Nanobody design against a DUF7344 domain-containing protein

The target is a DUF7344 domain-containing protein from Natrarchaeobaculum sulfurireducens.

Target sequence: MESDSMTEHPIVDEDGLVRATCDLESLFRLLANDRRRQVAATLEAMADDCIDLEETLTAVATANGDSKADRDDWRVEFHHVHLPLFEDVGLMEYDEHTGTVRWYHCDVLTDVLSAVDADRSAVVR

Starting nanobody binder, numbered sequentially along the chain: QVQLVESGGGVVQTGDSLMLSCTVSGHTFSSFDVGWFRQTPRKQREFVAAILSIGGIAIYGNSVKGRFTVSRDNAKNMVYLRMNSLKPEDTAVYFCAVVRAGSPAPTRPERMDYWGQGTQVTVSS

Co-folded model of the target and the binder:
Amino acid sequence: MESDSMTEHPIVDEDGLVRATCDLESLFRLLANDRRRQVAATLEAMADDCIDLEETLTAVATANGDSKADRDDWRVEFHHVHLPLFEDVGLMEYDEHTGTVRWYHCDVLTDVLSAVDADRSAVVR
Amino acid sequence: QVQLVESGGGVVQTGDSLMLSCTVSGHTFSSFDVGWFRQTPRKQREFVAAILSIGGIAIYGNSVKGRFTVSRDNAKNMVYLRMNSLKPEDTAVYFCAVVRAGSPAPTRPERMDYWGQGTQVTVSS
């Protein structure tokens, strides 16, 4: 029990080199927000070395039915609130000159995303 | 174990629209990311579009952005690909495929777990 809560999980680049580590508690805090989960799932899906952040944010906004004003608010919110959280964990590096992100991989992230999605699907409404 | 069946293929003219459907058997459909791929003879399968379980986020290949729309209906275990402004180069066999939600790179054919048998789309000039 205690060893699992203290276990560090590797965050790797596309070559499999460890760039950072994080624990499960940090991942749960990061993924406690619906839009952050959607951003993470989108970036995992794209599998590119450099991903256009604006395209990612637009895809999330479109899926949520955001108005034009809501999209502008979402962009500002992401840059000021969410982006630093992703960077602090080590999953994301943003290049403001190109508007692109470099996304790193963590196997535990995939498991957490799948578990949260399965739980939502199982909820009776 | 999981069965996928595409439908809606046919012969259409340049500029026409067509909607493909994919029915996915099984009670875990809502836990899958779904991809559409296409293939011409002697070529590798090309990514067309994907729709994620998490957030219902749509991702498009560069050659179809702005023309194709993917959507899903989890209650009916269905995924749809609406293809507008069809061109002769869209002629191909179209396949749906699924992978566990949150998996890396559902845009790559080699990452998909289950495949349909395909439906032919032919676009005449």

All structures and binding outcomes here are computed, and none is measured.

The first variant, I57N+G102E, ranks far lower than the starting design. Binder I57 in CDR2 originally rests against target Q38 and A59, while G102 in CDR3 grazes target T110 and S114. The variant has no reliable modelled pose, so neither substitution can be singled out.

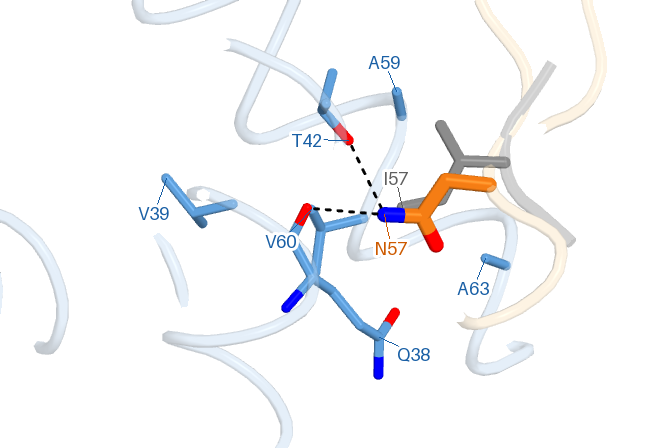
I57N near target Q38, T42, A59 and V60, with the old side chain gray, the new one orange and target residues blue. Dashes in these pictures mark polar contacts in a single prediction; only those that persist from model to model count as bonds in the text.

G55V+A58L is predicted to diminish binding sharply. In CDR2, G55 only brushes target Q38, A63 and R120, and A58 brushes target A59. The larger side chains may not fit, but the variant's placement is too uncertain to tell.

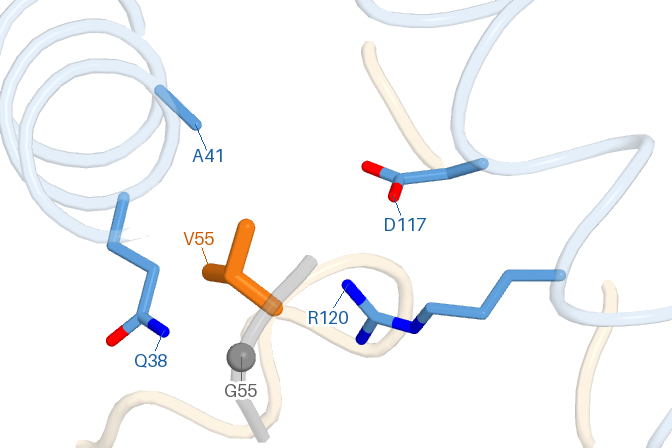
G55V with target Q38, A41, D117 and R120.

S53N+G55F comes out far behind in the prediction. The binder's S53 hydrogen-bonds to target D117, which asparagine hardly reaches. The new phenylalanine lies against target Q38 and R120, while binder I54 loses Q38, suggesting that the ring competes with its neighbor.

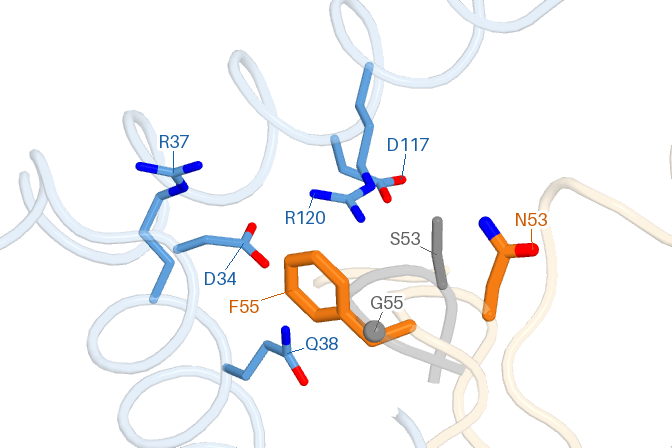
S53N+G55F with target R37, Q38, D117 and R120.

T28I is predicted to be neutral and is not kept. Neither side chain at this CDR1 position makes a lasting contact with the target.

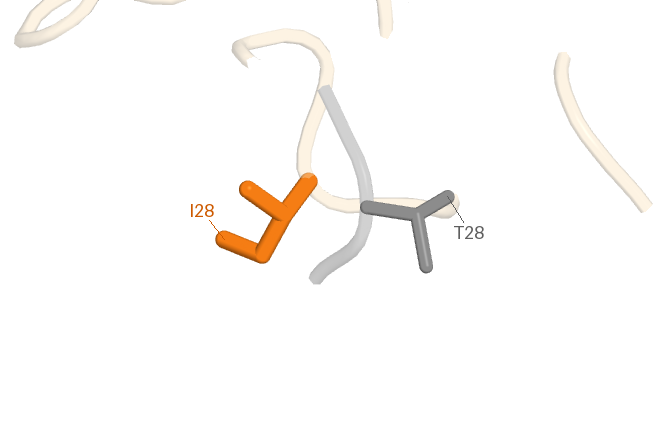
T28I, with no target residue close enough to be drawn.

With I54L+A105P, the design ranks far lower. Binder I54 nestles among target Q38, A41, L113 and D117, whereas leucine meets only R37 and A41. In CDR3, A105 forms a backbone-to-backbone hydrogen bond with target E44. Proline, which has no amide hydrogen to donate, leans on target A45 instead. Either loss could matter.

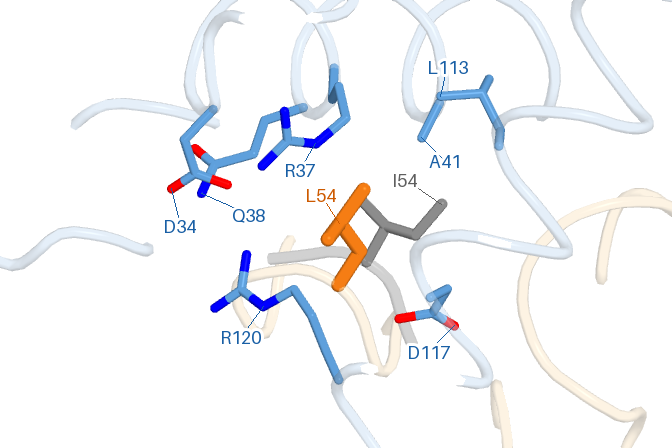
I54L with target R37, Q38, A41, L113 and D117.

I57V is predicted to boost binding and becomes the best design so far. Isoleucine contacts target Q38 and A59, while valine settles against T42, A59 and V60, and binder L52 also gains T42. Being one carbon shorter but still branched and nonpolar, valine probably seats better on this largely hydrophobic helical surface.

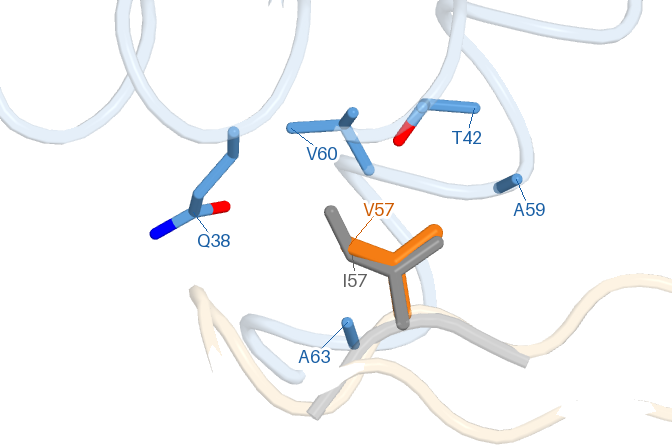
I57V with target Q38, T42, A59, V60 and A63.

On that background, I59D+P106L is predicted to be strongly deleterious. Binder I59 in CDR2 sits against target T42, and P106 in CDR3 against target A45. Placing a charge at a packing site or loosening the loop could each be costly, but no dependable pose emerges to distinguish them.

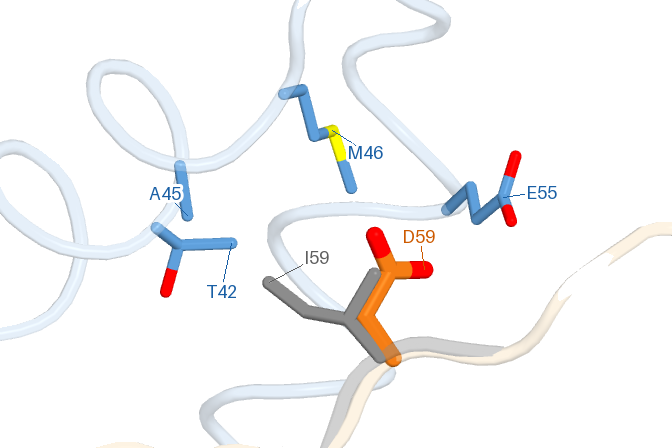
I59D, laid onto the earlier design's pose, with target T42, A45, M46 and E55.

S30T ranks about level with the best design so far and is set aside. Threonine retains a hydroxyl and preserves this CDR1 position's hydrogen bond to target S121.

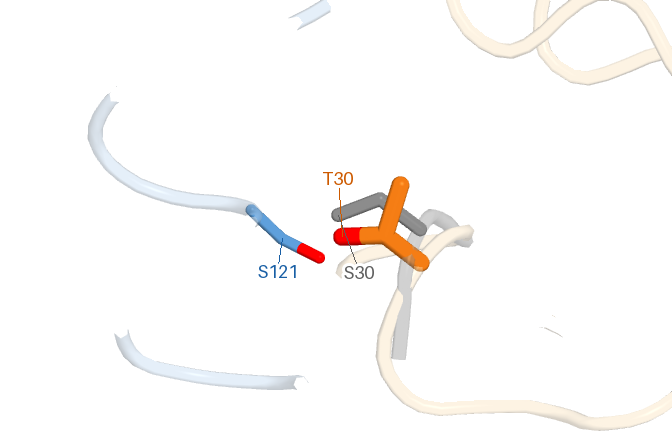
S30T with target S121.

For I54F, the prediction is a large drop in binding. In the best design so far, isoleucine contacts target R37, Q38, A41, L113 and D117. Phenylalanine gives up R37 and Q38, and binder V57 picks up Q38. The site seems to need a particular shape, which a larger hydrophobic ring does not supply.

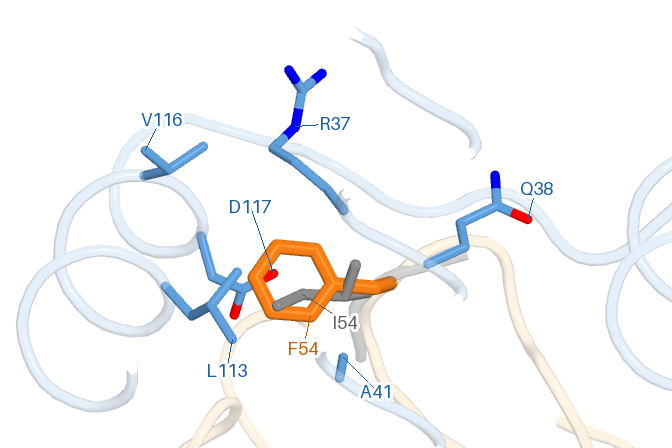
I54F with target R37, Q38, A41, L113 and D117.

S30T+P104R comes out ahead in the prediction, and both substitutions join I57V in the best design so far. In CDR3, proline only skims target E44 and T110, whereas arginine lies along target E44 and H105 and forms a salt bridge with E44. Binder R100 also gains contact with target T110. Binder T30 no longer holds target S121, and binder T107 loses its hydrogen bond to the backbone of target A45. Since S30T alone is neutral, the gain most likely comes from arginine pairing with the acidic target surface.

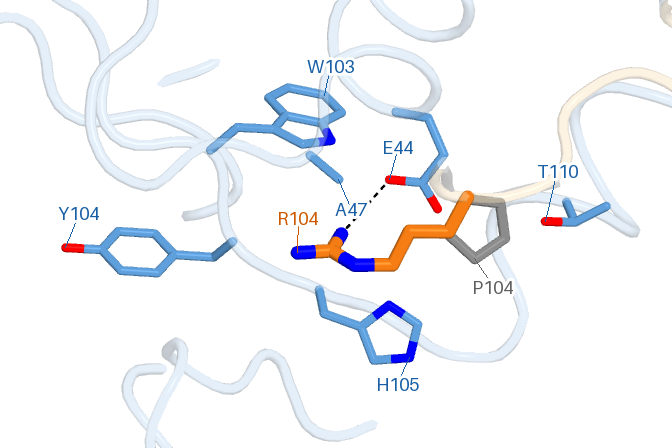
P104R with target E44, W103, Y104, H105 and T110.

I54L+R104A ranks lower than this new best, and the pose shifts. Leucine misses target L113, and alanine cannot maintain the contacts with target E44 and H105. Binder R100 also loses its packing on target T110 and its salt bridge to D111, and binder G102 loses its backbone hydrogen bond to T110. A new contact between binder A105 and target A45 apparently does not compensate.

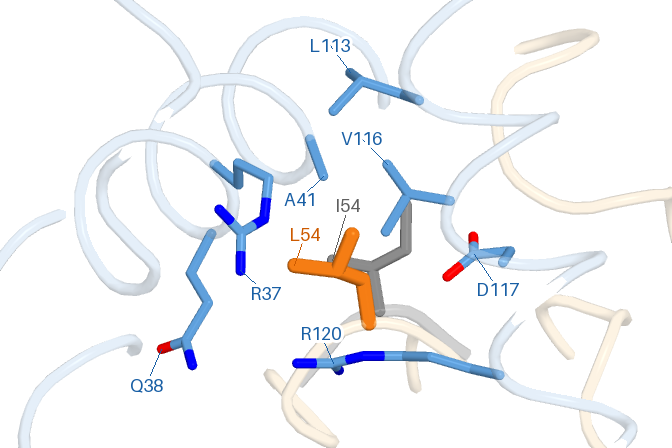
I54L with target R37, Q38, A41, L113 and D117.

G56H+A105P is predicted to diminish binding. Histidine in CDR2, like the glycine before it, only grazes target A63. Proline again trades the backbone bond with target E44 for contact with A45. Binder T107 regains its bond to the A45 backbone, but binder I54 loses target R37, and R100 loses target T110 and D111.

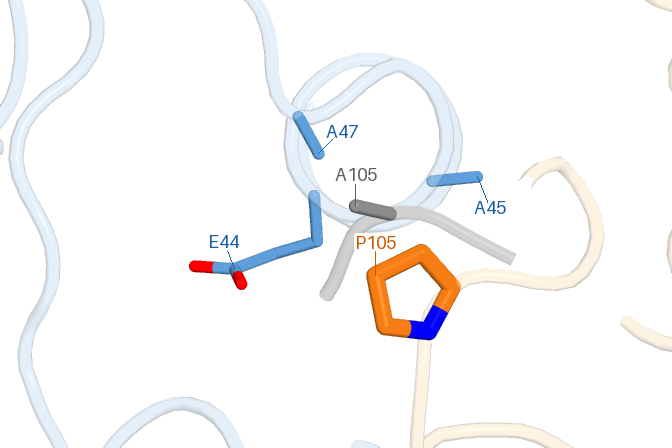
A105P with target E44, A45 and A47.

G55H+I59L falls far behind in the prediction. Histidine adds a hydrogen bond to target D34 and rests on Q38, while leucine keeps isoleucine's current contact with target M46 and adds A45. Meanwhile, binder I54, V57 and R100 lose target D117, V60 and T110, respectively. The new contacts seem to come at the expense of established ones.

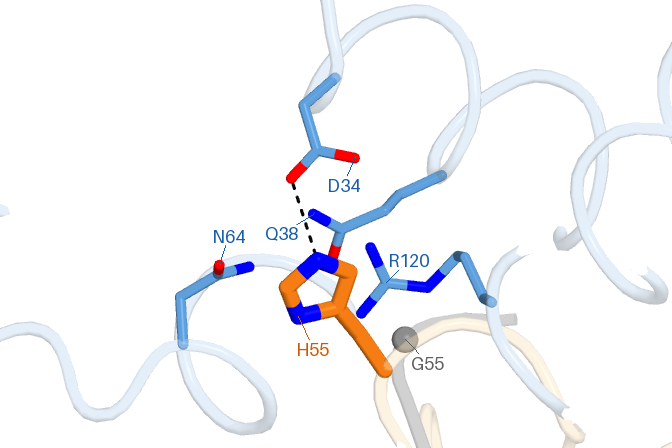
G55H with target D34, Q38, N64 and R120.

G55E is predicted to be strongly deleterious. Where glycine scarcely meets the target, glutamate packs against R37, Q38 and A41, forms salt bridges with R37 and R120, and makes a backbone hydrogen bond to D117. However, its charge lies near the acidic D117, the pose moves, and binder I54 loses R37, Q38 and D117. Taken with the earlier variants at position 55, this suggests that a side chain here crowds I54 or disturbs a loop shape that depends on glycine.

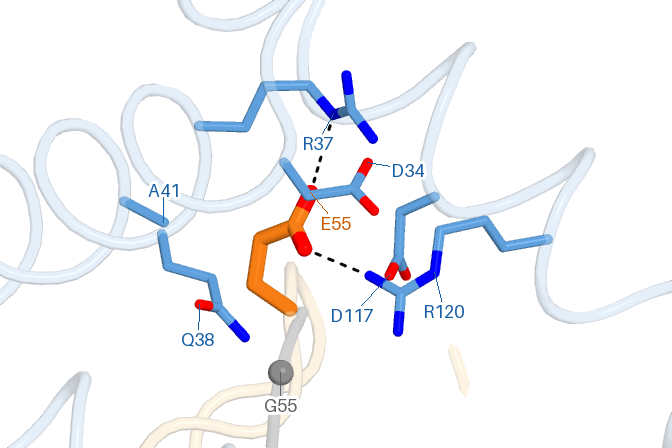
G55E with target D34, R37, Q38, D117 and R120.

I54R+R104N ranks far lower. Arginine at 54 forms salt bridges with target D34 and D117, but approaches the like-charged R37 and R120 and gives up isoleucine's packing on A41 and L113. Asparagine at 104 keeps no stable target contact, and binder R100 and A105 lose their links to target T110, D111 and E44. Both loops are disturbed, so the cost cannot be assigned to one.

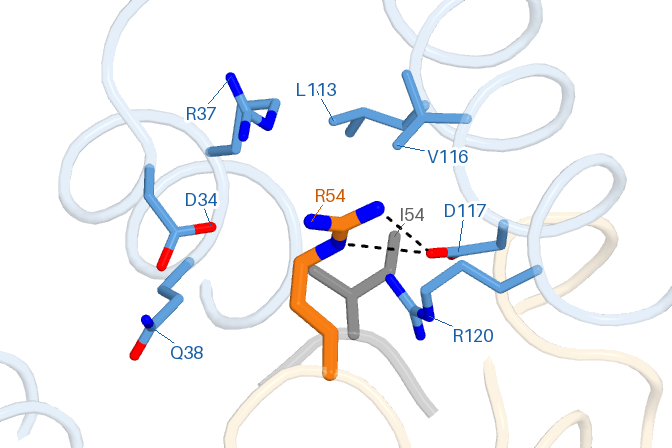
I54R with target D34, R37, Q38, L113, D117 and R120.

G55T+V57T is predicted to diminish binding greatly, and no trustworthy pose results. It replaces the lightly contacting glycine and puts a hydroxyl where valine meets target T42, A59, V60 and A63. Crowding at 55 and polarity at 57 are both plausible causes.

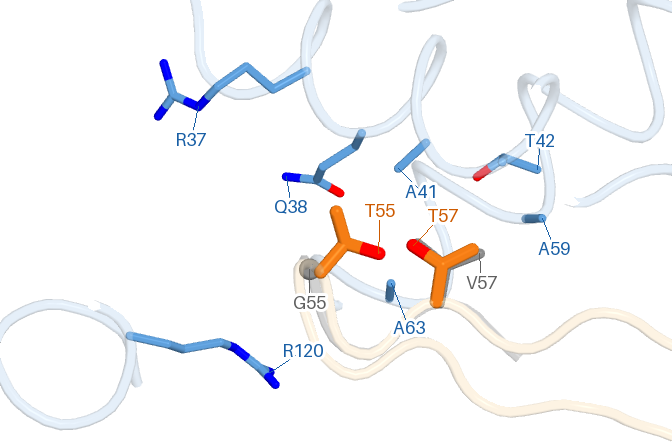
G55T+V57T with target Q38, A41, T42, A59 and A63.

A105P by itself comes out behind in the prediction. The backbone bond to target E44 disappears, and proline makes only glancing contact with E44 and A45. Binder R108 gains a salt bridge to target D48, but I54 loses target R37, and R100 loses target T110 and D111. Every variant with this proline lacks the backbone bond, which suggests that the bond helps position CDR3.

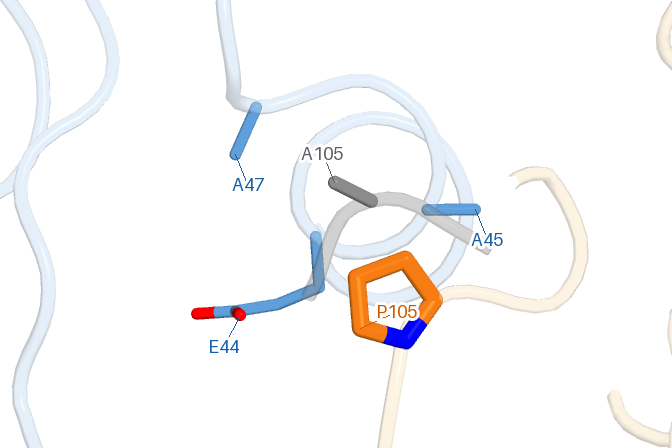
A105P with target E44, A45 and A47.

I54R alone also ranks far lower. Arginine retains packing on target R37, Q38, A41 and L113, and adds a hydrogen bond to the L113 backbone and a salt bridge to D117. Yet its charge sits near target R37 and R120, and binder R100 and G102 lose their hold on target T110, with R100 also losing D111. Repulsion may contribute, but the leucine and phenylalanine variants suggest that isoleucine's shape matters too.

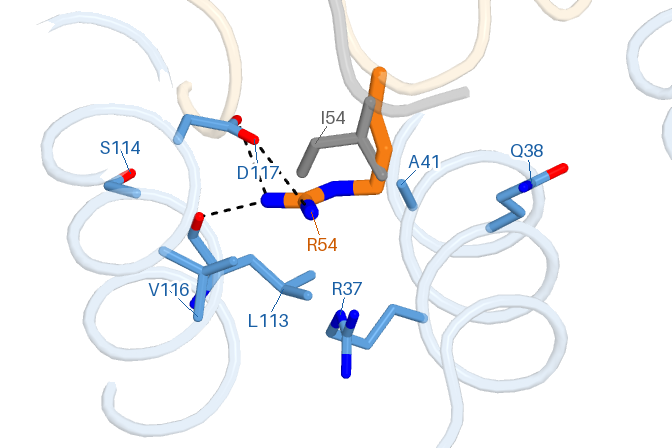
I54R with target R37, Q38, A41, L113 and D117.

The best design overall carries S30T+I57V+P104R and ranks far higher than the start, with a confidently predicted interface.

Final sequence: QVQLVESGGGVVQTGDSLMLSCTVSGHTFTSFDVGWFRQTPRKQREFVAAILSIGGVAIYGNSVKGRFTVSRDNAKNMVYLRMNSLKPEDTAVYFCAVVRAGSRAPTRPERMDYWGQGTQVTVSS

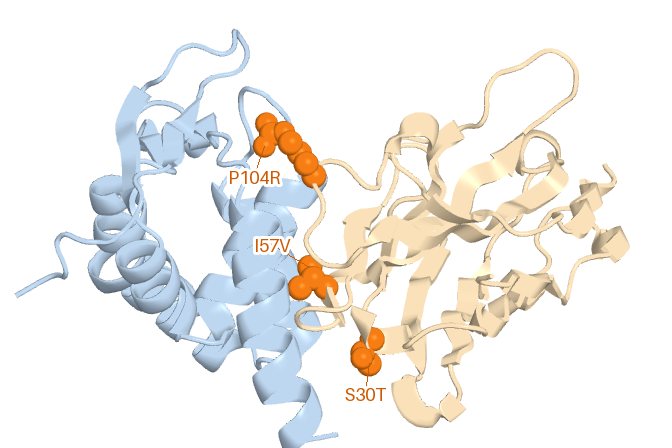
The final complex, with the target pale blue, the binder pale orange and side chains that differ from the start as orange spheres.

The predictions favor a binder that lays compact nonpolar CDR2 side chains on the target's helices. Isoleucine at 54 fits among target R37, Q38, A41, L113 and D117, and every variant replacing it ranks lower. Valine is preferred at 57, against target T42, A59, V60 and A63. Binder L52 and I59 extend this surface over target A41, A45 and M46. Position 55 is best left as glycine, although only glutamate is tested there alone.

Around that patch, the predictions favor basic side chains facing target acids: binder R104 with E44, R100 with D111, and framework K65 with E55. They also favor keeping the CDR3 backbone bonds from binder A101, G102 and A105 to target S114, T110 and E44, respectively, with binder P106 resting on target A45. The CDR1 substitutions tried at 28 and 30 make little difference on their own. The changes to avoid are proline at 105, bulk or charge at 54, and side chains at 55, whose new contacts can look attractive while displacing the packing already in place.